Biochemist: A loop phenylalanine sits amid the target surface that our starting nanobody covers. The target is the thiamine biosynthesis protein ThiS from Xanthomonadaceae, and numbering runs sequentially along each chain.

Target: MKVEVSLFGAFRGHEPGDRVALTLPEGARVAELREALTQHAQVHWPAAGSALLKYSAFASQSDVLREADALPADGQMAVLPPVSGG

Starting nanobody: EVQLVESGGGVVQPGGSLRLSCAASGFPLSTKFTYWYRQAAGIERELIASIILDVLIDYVDSVKGRFTISRDNSENTMYLQMNSLRAEDTGLYYCAALKNLRNPTDLSNKYWGQGTLVTVSS

Predicted complex (target, then binder):
């Protein structure tokens, strides 16, 4: 399945257009997306940026999703770094 | 019907402060990716601050430490507190809400207010 992850906050500036396209196994959930994005970031982002993914939220256009939740059918996700100052 | 209405703009001296409001109707702001943008004359709209769901508050570097975005979910209203204003902050200020994640940077993929004018002049 194809998933596009939009980068927000501290994750901005690491990718062209602040987006990453990933291919995941069918039936992948948020946990699998986090791991795949982390592997991508360990290669392509500064170490401080990739370290934040451990503590980050993953969201659809309207909801923060949990580790066990299925990914949206449209494959559109956002990654939100941990809240600092709020 | 989705509607966003900005208010609070005006004329202020450098170093001054203003508080902008964005009243929303037709949807709860807490369920959206929400933003403040500004547009100086002859320039494209630029993102300055965001509140993403109830999770993330973010600013561009040029306003960090001077501007504070906030939201009152019971009033369904978003605010921008602007302190230490500079001449380069002059422009039309818009609030916006993202329609969907397919093209989140695309200006056409947002609901917009009409804007409120901020003028910083000595």
């Amino acid at each position: 399945m194809k998933v596009e992850v939009s980068l927000f906050g501290a994750f901005r500036g690491h990718e062209p257009g602040d987006r990453v396209a990933l291919t995941l196994p069918e039936g992948a959930r948020v946990a699998e997306l986090r791991e795949a994005l982390t592997q991508h970031a360990q290669v392509h982002w500064p170490a401080a940026g990739s370290a934040l993914l451990k503590y980050s939220a993953f969201a659809s256009q309207s909801d923060v999703l949990r580790e066990a939740d299925a990914l949206p059918a449209d494959g559109q996700m956002a990654v939100l770094p941990p809240v600092s100052g709020g | 019907e989705v509607q966003l209405v900005e208010s609070g703009g005006g004329v202020v001296q450098p170093g001054g402060s203003l508080r902008l409001s964005c009243a929303a109707s037709g949807f709860p702001l807490s369920t959206k990716f929400t933003y403040w943008y500004r547009q100086a004359a002859g320039i494209e709209r630029e993102l300055i601050a965001s509140i993403i769901l109830d999770v993330l508050i973010d600013y561009v570097d040029s306003v960090k430490g001077r501007f504070t975005i906030s939201r009152d979910n019971s009033e369904n209203t978003m605010y921008l507190q602007m302190n230490s204003l500079r001449a380069e902050d002059t422009g039309l200020y818009y609030c916006a809400a993202l329609k969907n994640l397919r093209n989140p940077t695309d200006l056409s993929n947002k609901y917009w207010g009409q804007g409120t004018l901020v003028t910083v002049s000595s």

Structural biologist: Every structure and binding outcome here is a prediction, with no measured affinity behind it. Each trial swaps nanobody residues in the parent, the best design so far, and is compared with it.

Biochemist: What does leucine 53 to lysine do in CDR2?

Structural biologist: It is predicted to diminish binding. Leucine rests against the target's Ser62 and Asp63, while the lysine variant has no reliable pose. Nonpolar packing may matter more here than a charge complementing that aspartate.

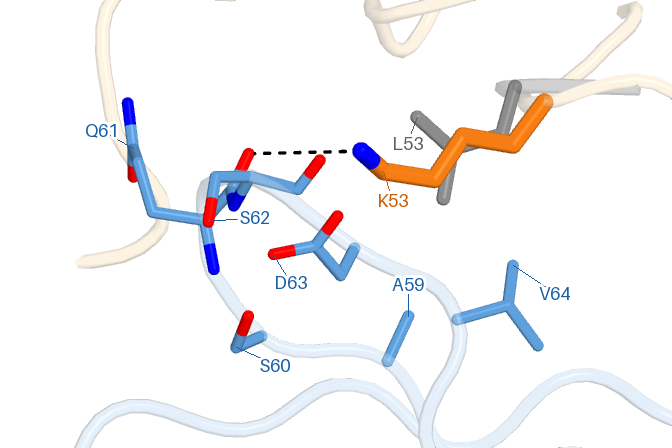
Leucine 53 to lysine, with the old side chain gray, the new one orange, and target residues including Ser62 and Asp63 blue. These views use one predicted model apiece and draw its polar contacts as dashes; the text counts only contacts that most of the models share.

Biochemist: And leucine 101 to histidine, in CDR3?

Structural biologist: A large predicted loss. Leucine nestles among the target's Ser60, Gln61, Gln76, Met77 and Ala78. With histidine the nanobody cannot be placed confidently, suggesting that a polar ring fits this niche poorly.

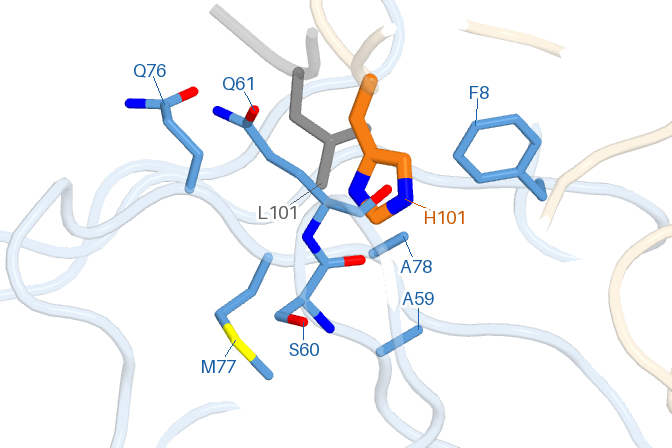
Leucine 101 to histidine, near target Gln61, Gln76, Met77 and Ala78.

Biochemist: What about proline 104 to histidine, in the same loop?

Structural biologist: Computed binding goes up, making this the parent. Proline lies against the target's Arg19, whereas histidine meets Ser6 and Phe8, that loop phenylalanine. The nanobody's Leu101 also reaches Phe8 and moves its backbone hydrogen bond from target Arg19 to Ser6, while its Lys99 gains one to target Gln61. Replacing rigid proline may let the loop settle better.

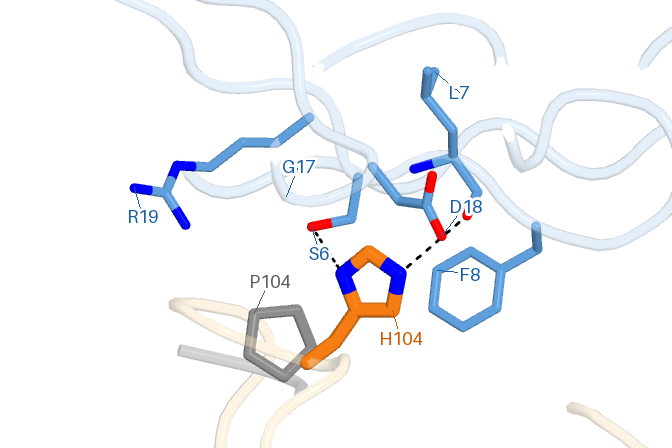
Proline 104 to histidine, near target Ser6, Phe8 and Arg19.

Biochemist: How about valine 55 to leucine with threonine 105 to tyrosine?

Structural biologist: The pair is predicted to bind worse. Position 55, in CDR2, keeps touching the target's Val64 and Leu80, but 105, in CDR3, shifts from target Asp18 to Arg12. That arginine loses its salt bridge to the nanobody's Asp58, perhaps disturbed by the bulky tyrosine.

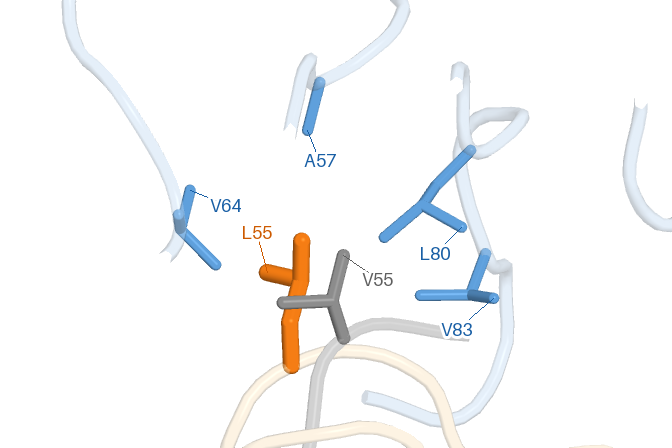
Valine 55 to leucine within the double swap, near target Val64 and Leu80.

Biochemist: And valine 55 to leucine alone?

Structural biologist: Predicted binding is about level, so the parent stays. Either hydrophobic side chain covers the target's Val64 and Leu80. That points to the tyrosine, or the combination, as the previous trial's problem.

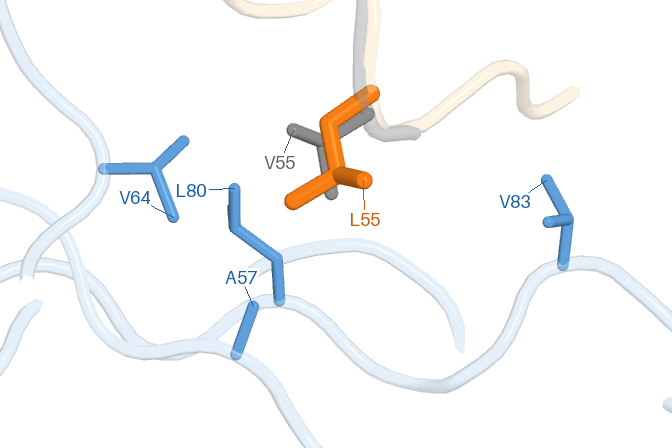
Valine 55 to leucine, near target Ala57, Val64, Leu80 and Val83.

Biochemist: What comes of leucine 101 to asparagine?

Structural biologist: Computed binding goes down sharply. Leucine now contacts the target's Phe8, Gln61, Gln76, Met77 and Ala78, and asparagine yields no dependable pose. As their sizes are similar, polarity is the likelier trouble.

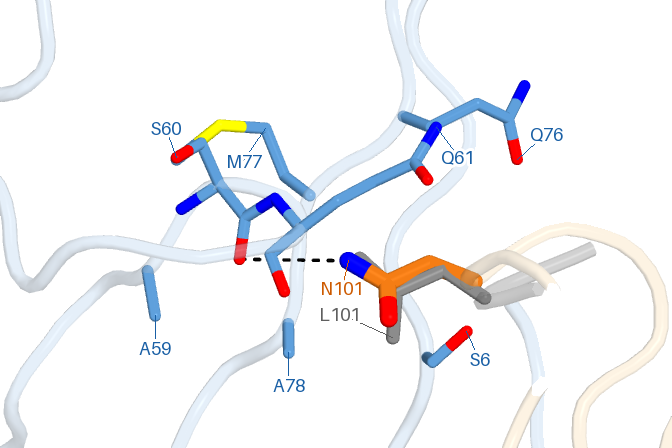
Leucine 101 to asparagine, near target Ser6, Gln61, Met77 and Ala78.

Biochemist: Tyrosine 35 to glycine, in CDR1?

Structural biologist: Little predicted change, and it isn't kept. Tyrosine only grazes the target's Phe8 and glycine makes no lasting contact, so the ring seems to add little to the interface.

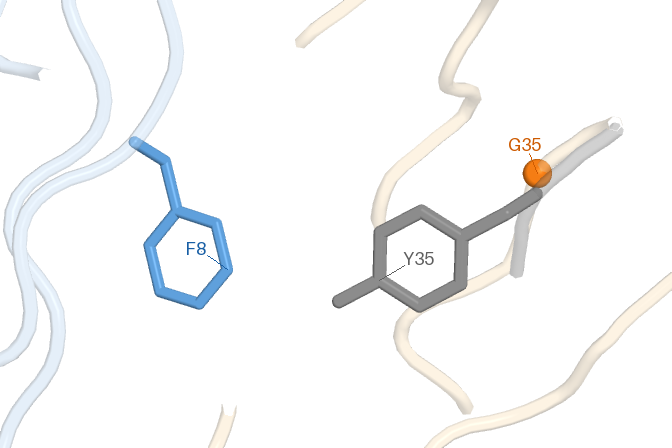
Tyrosine 35 to glycine, near target Phe8.

Biochemist: What about isoleucine 52 to phenylalanine with histidine 104 to leucine?

Structural biologist: Together they are predicted to bind far worse. Both positions still touch the target's Phe8, but 52, in CDR2, loses target Leu80, and 104 loses target Ser6. Several CDR3 hydrogen bonds also disappear, though one forms. Either swap could be responsible.

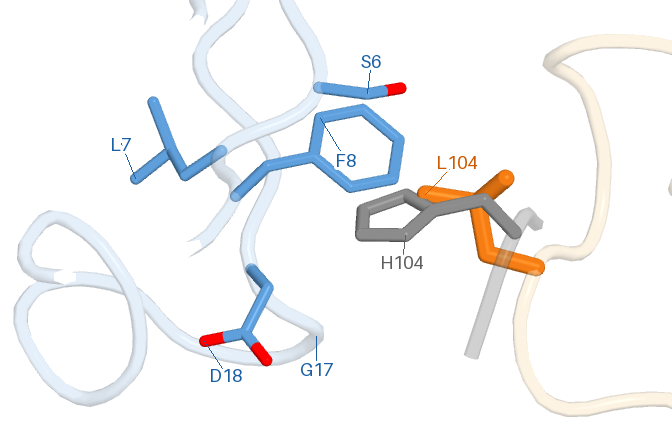
Histidine 104 to leucine, near target Ser6, Leu7 and Phe8.

Biochemist: And arginine 102 to proline, in CDR3?

Structural biologist: Computed binding holds roughly steady, and arginine stays. Proline still leans on the target's Gln76 but gives up the backbone hydrogen bond to it and a salt bridge to target Glu4. Neither appears essential in this parent.

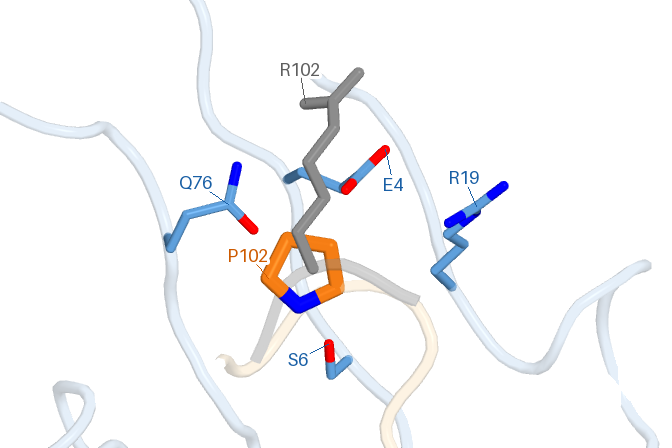
Arginine 102 to proline, near target Glu4, Arg19 and Gln76.

Biochemist: How does asparagine 100 to arginine fare?

Structural biologist: It is predicted to boost binding and is carried forward. Both residues merely brush the target's Gln61. Further along CDR3, Arg102 now lies against target Arg19 despite their like charges, and His104 reaches target Arg12, while the nanobody's Phe33 and Leu56 lose packing. These contacts don't clearly explain the gain.

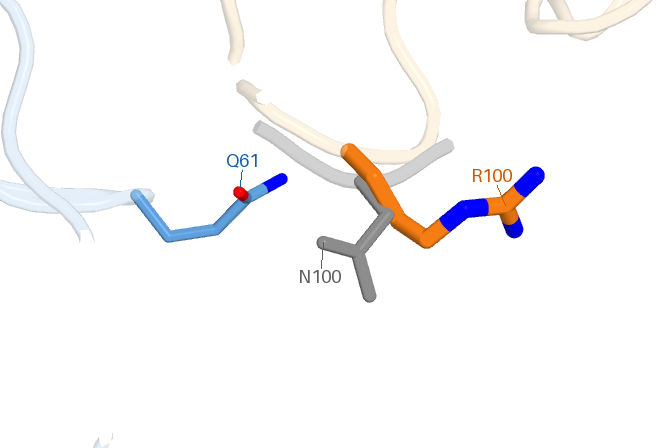
Asparagine 100 to arginine, near target Gln61.

Biochemist: Then arginine 102 to serine?

Structural biologist: A predicted loss. Serine makes a backbone hydrogen bond to the target's Gln76 but forfeits the Glu4 salt bridge and Arg19 contact. Proline also lacks that bridge and is tolerated in the earlier parent, so charge alone is an incomplete explanation. Loop shape or the changed parent may matter.

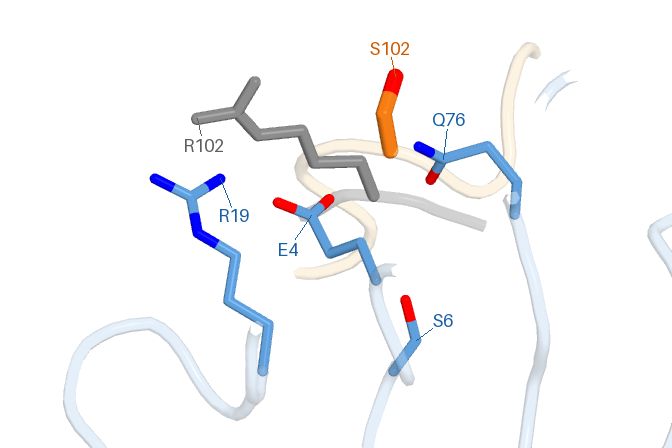
Arginine 102 to serine, near target Glu4, Arg19 and Gln76.

Biochemist: What of histidine 104 to proline, the starting residue?

Structural biologist: That is predicted to diminish binding greatly. In this parent, histidine hydrogen-bonds to the backbone of the target's Leu7 and sits against Phe8 and Arg12. Proline retains only Phe8, which suggests the position suits a ring that can both pack and hydrogen-bond.

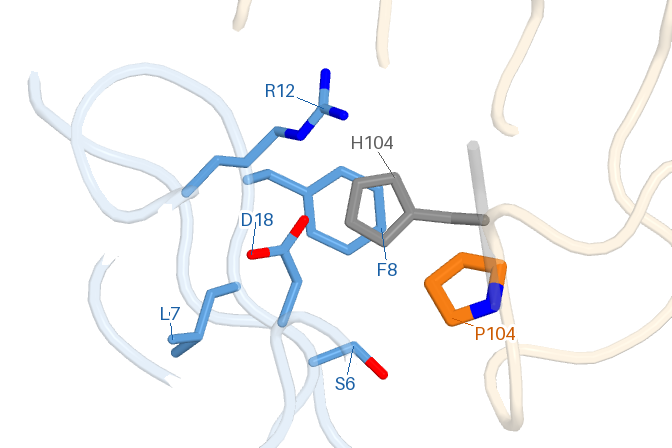
Histidine 104 to proline, near target Leu7, Phe8 and Arg12.

Biochemist: And leucine 53 to lysine with leucine 98 to valine?

Structural biologist: Computed binding goes far down. In the parent, Leu53 covers the target's Ser62, Asp63 and Val64, and Leu98 in CDR3 touches target Phe8. The variant has no trustworthy pose. Lysine alone is unfavorable in the starting design, but valine's share is unknown.

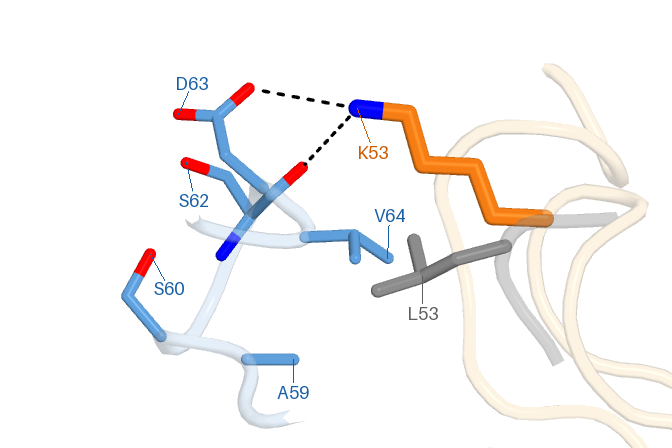
Leucine 53 to lysine, near target Ser62, Asp63 and Val64.

Biochemist: Leucine 101 to aspartate?

Structural biologist: The predicted loss is large, and the pose is again uncertain. Burying a charge where leucine meets the target's Phe8, Met77 and Ala78 is probably costly. Like histidine and asparagine, aspartate points to a need for nonpolar packing here.

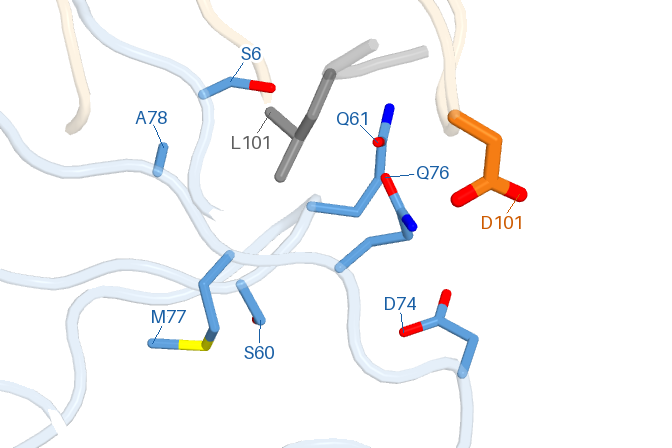
Leucine 101 to aspartate, with the variant laid onto the parent's pose, near target Gln61, Gln76, Met77 and Ala78.

Biochemist: What does phenylalanine 33 to tyrosine do in CDR1?

Structural biologist: It is predicted to bind about as well, so phenylalanine remains. Both rings contact the target's Phe8 and Ala78. Tyrosine also touches target Gln61 and hydrogen-bonds to the Ser60 backbone, which may only repay the cost of taking its hydroxyl out of water.

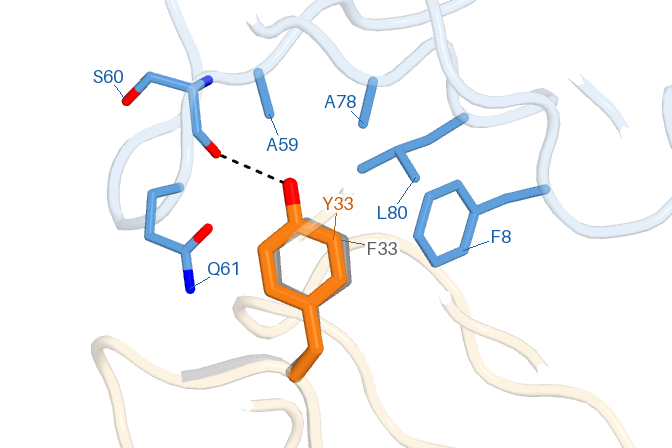
Phenylalanine 33 to tyrosine, near target Phe8, Ser60, Gln61 and Ala78.

Biochemist: And threonine 31 to phenylalanine with serine 108 to aspartate?

Structural biologist: A predicted gain, and both are kept. Threonine, in CDR1, skims the target's Gln61 and Ser62, while phenylalanine has no stable contact, nor does either residue at 108 in CDR3. The nanobody's Phe33 and Leu56 regain target Gln61 and Phe8, respectively, but other contacts lapse. The effect may be indirect, and neither swap can be credited alone.

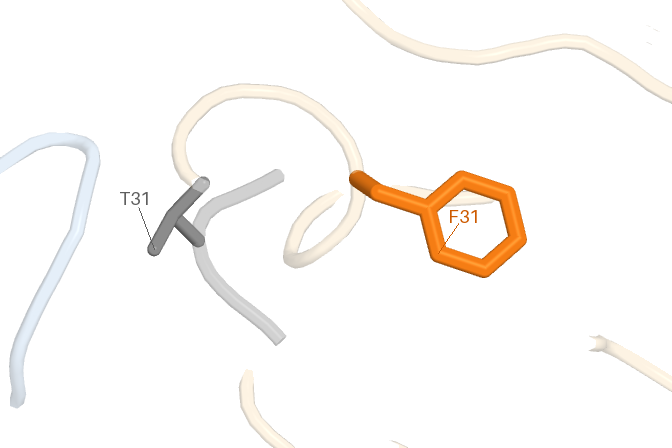
Threonine 31 to phenylalanine, with the old binder laid onto the new pose and no target residue close enough to draw.

Biochemist: Which design is best overall?

Structural biologist: That one, which is predicted to bind far better than the start, with a confidently modelled interface. It carries proline 104 to histidine, asparagine 100 to arginine, threonine 31 to phenylalanine and serine 108 to aspartate.

Final nanobody: EVQLVESGGGVVQPGGSLRLSCAASGFPLSFKFTYWYRQAAGIERELIASIILDVLIDYVDSVKGRFTISRDNSENTMYLQMNSLRAEDTGLYYCAALKRLRNHTDLDNKYWGQGTLVTVSS

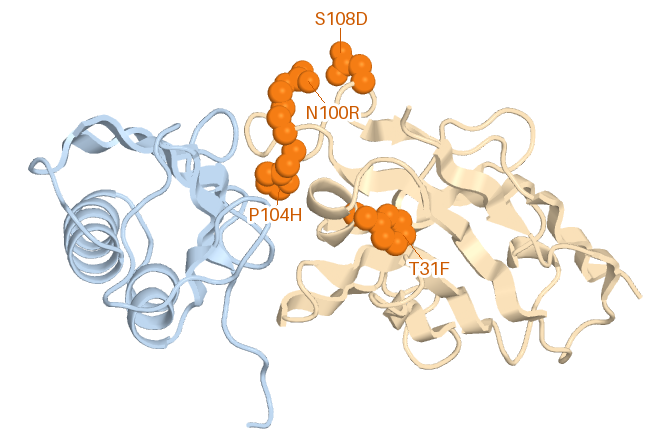
The final complex, with the target pale blue, the nanobody pale orange and side chains that differ from the start as orange spheres.

Biochemist: So what does this target want from a binder?

Structural biologist: The predictions favor hydrophobic cover over its Phe8 and Leu80, from an aromatic ring at nanobody position 33 and aliphatic side chains at 52, 55 and 56. They favor leucine at 101 against target Phe8, Met77 and Ala78, leucine at 53 beside target Asp63 and Val64, and histidine at 104 bonding to the target's Leu7 backbone. Arginine is preferred at 100, as is the nanobody's Phe31 and Asp108 pair, though the reasons are unclear.

They argue against polar or charged residues at 101, lysine at 53, proline at 104 and serine in place of arginine at 102. Added bulk at 55 or an extra hydrogen bond at 33 brings no predicted gain by itself.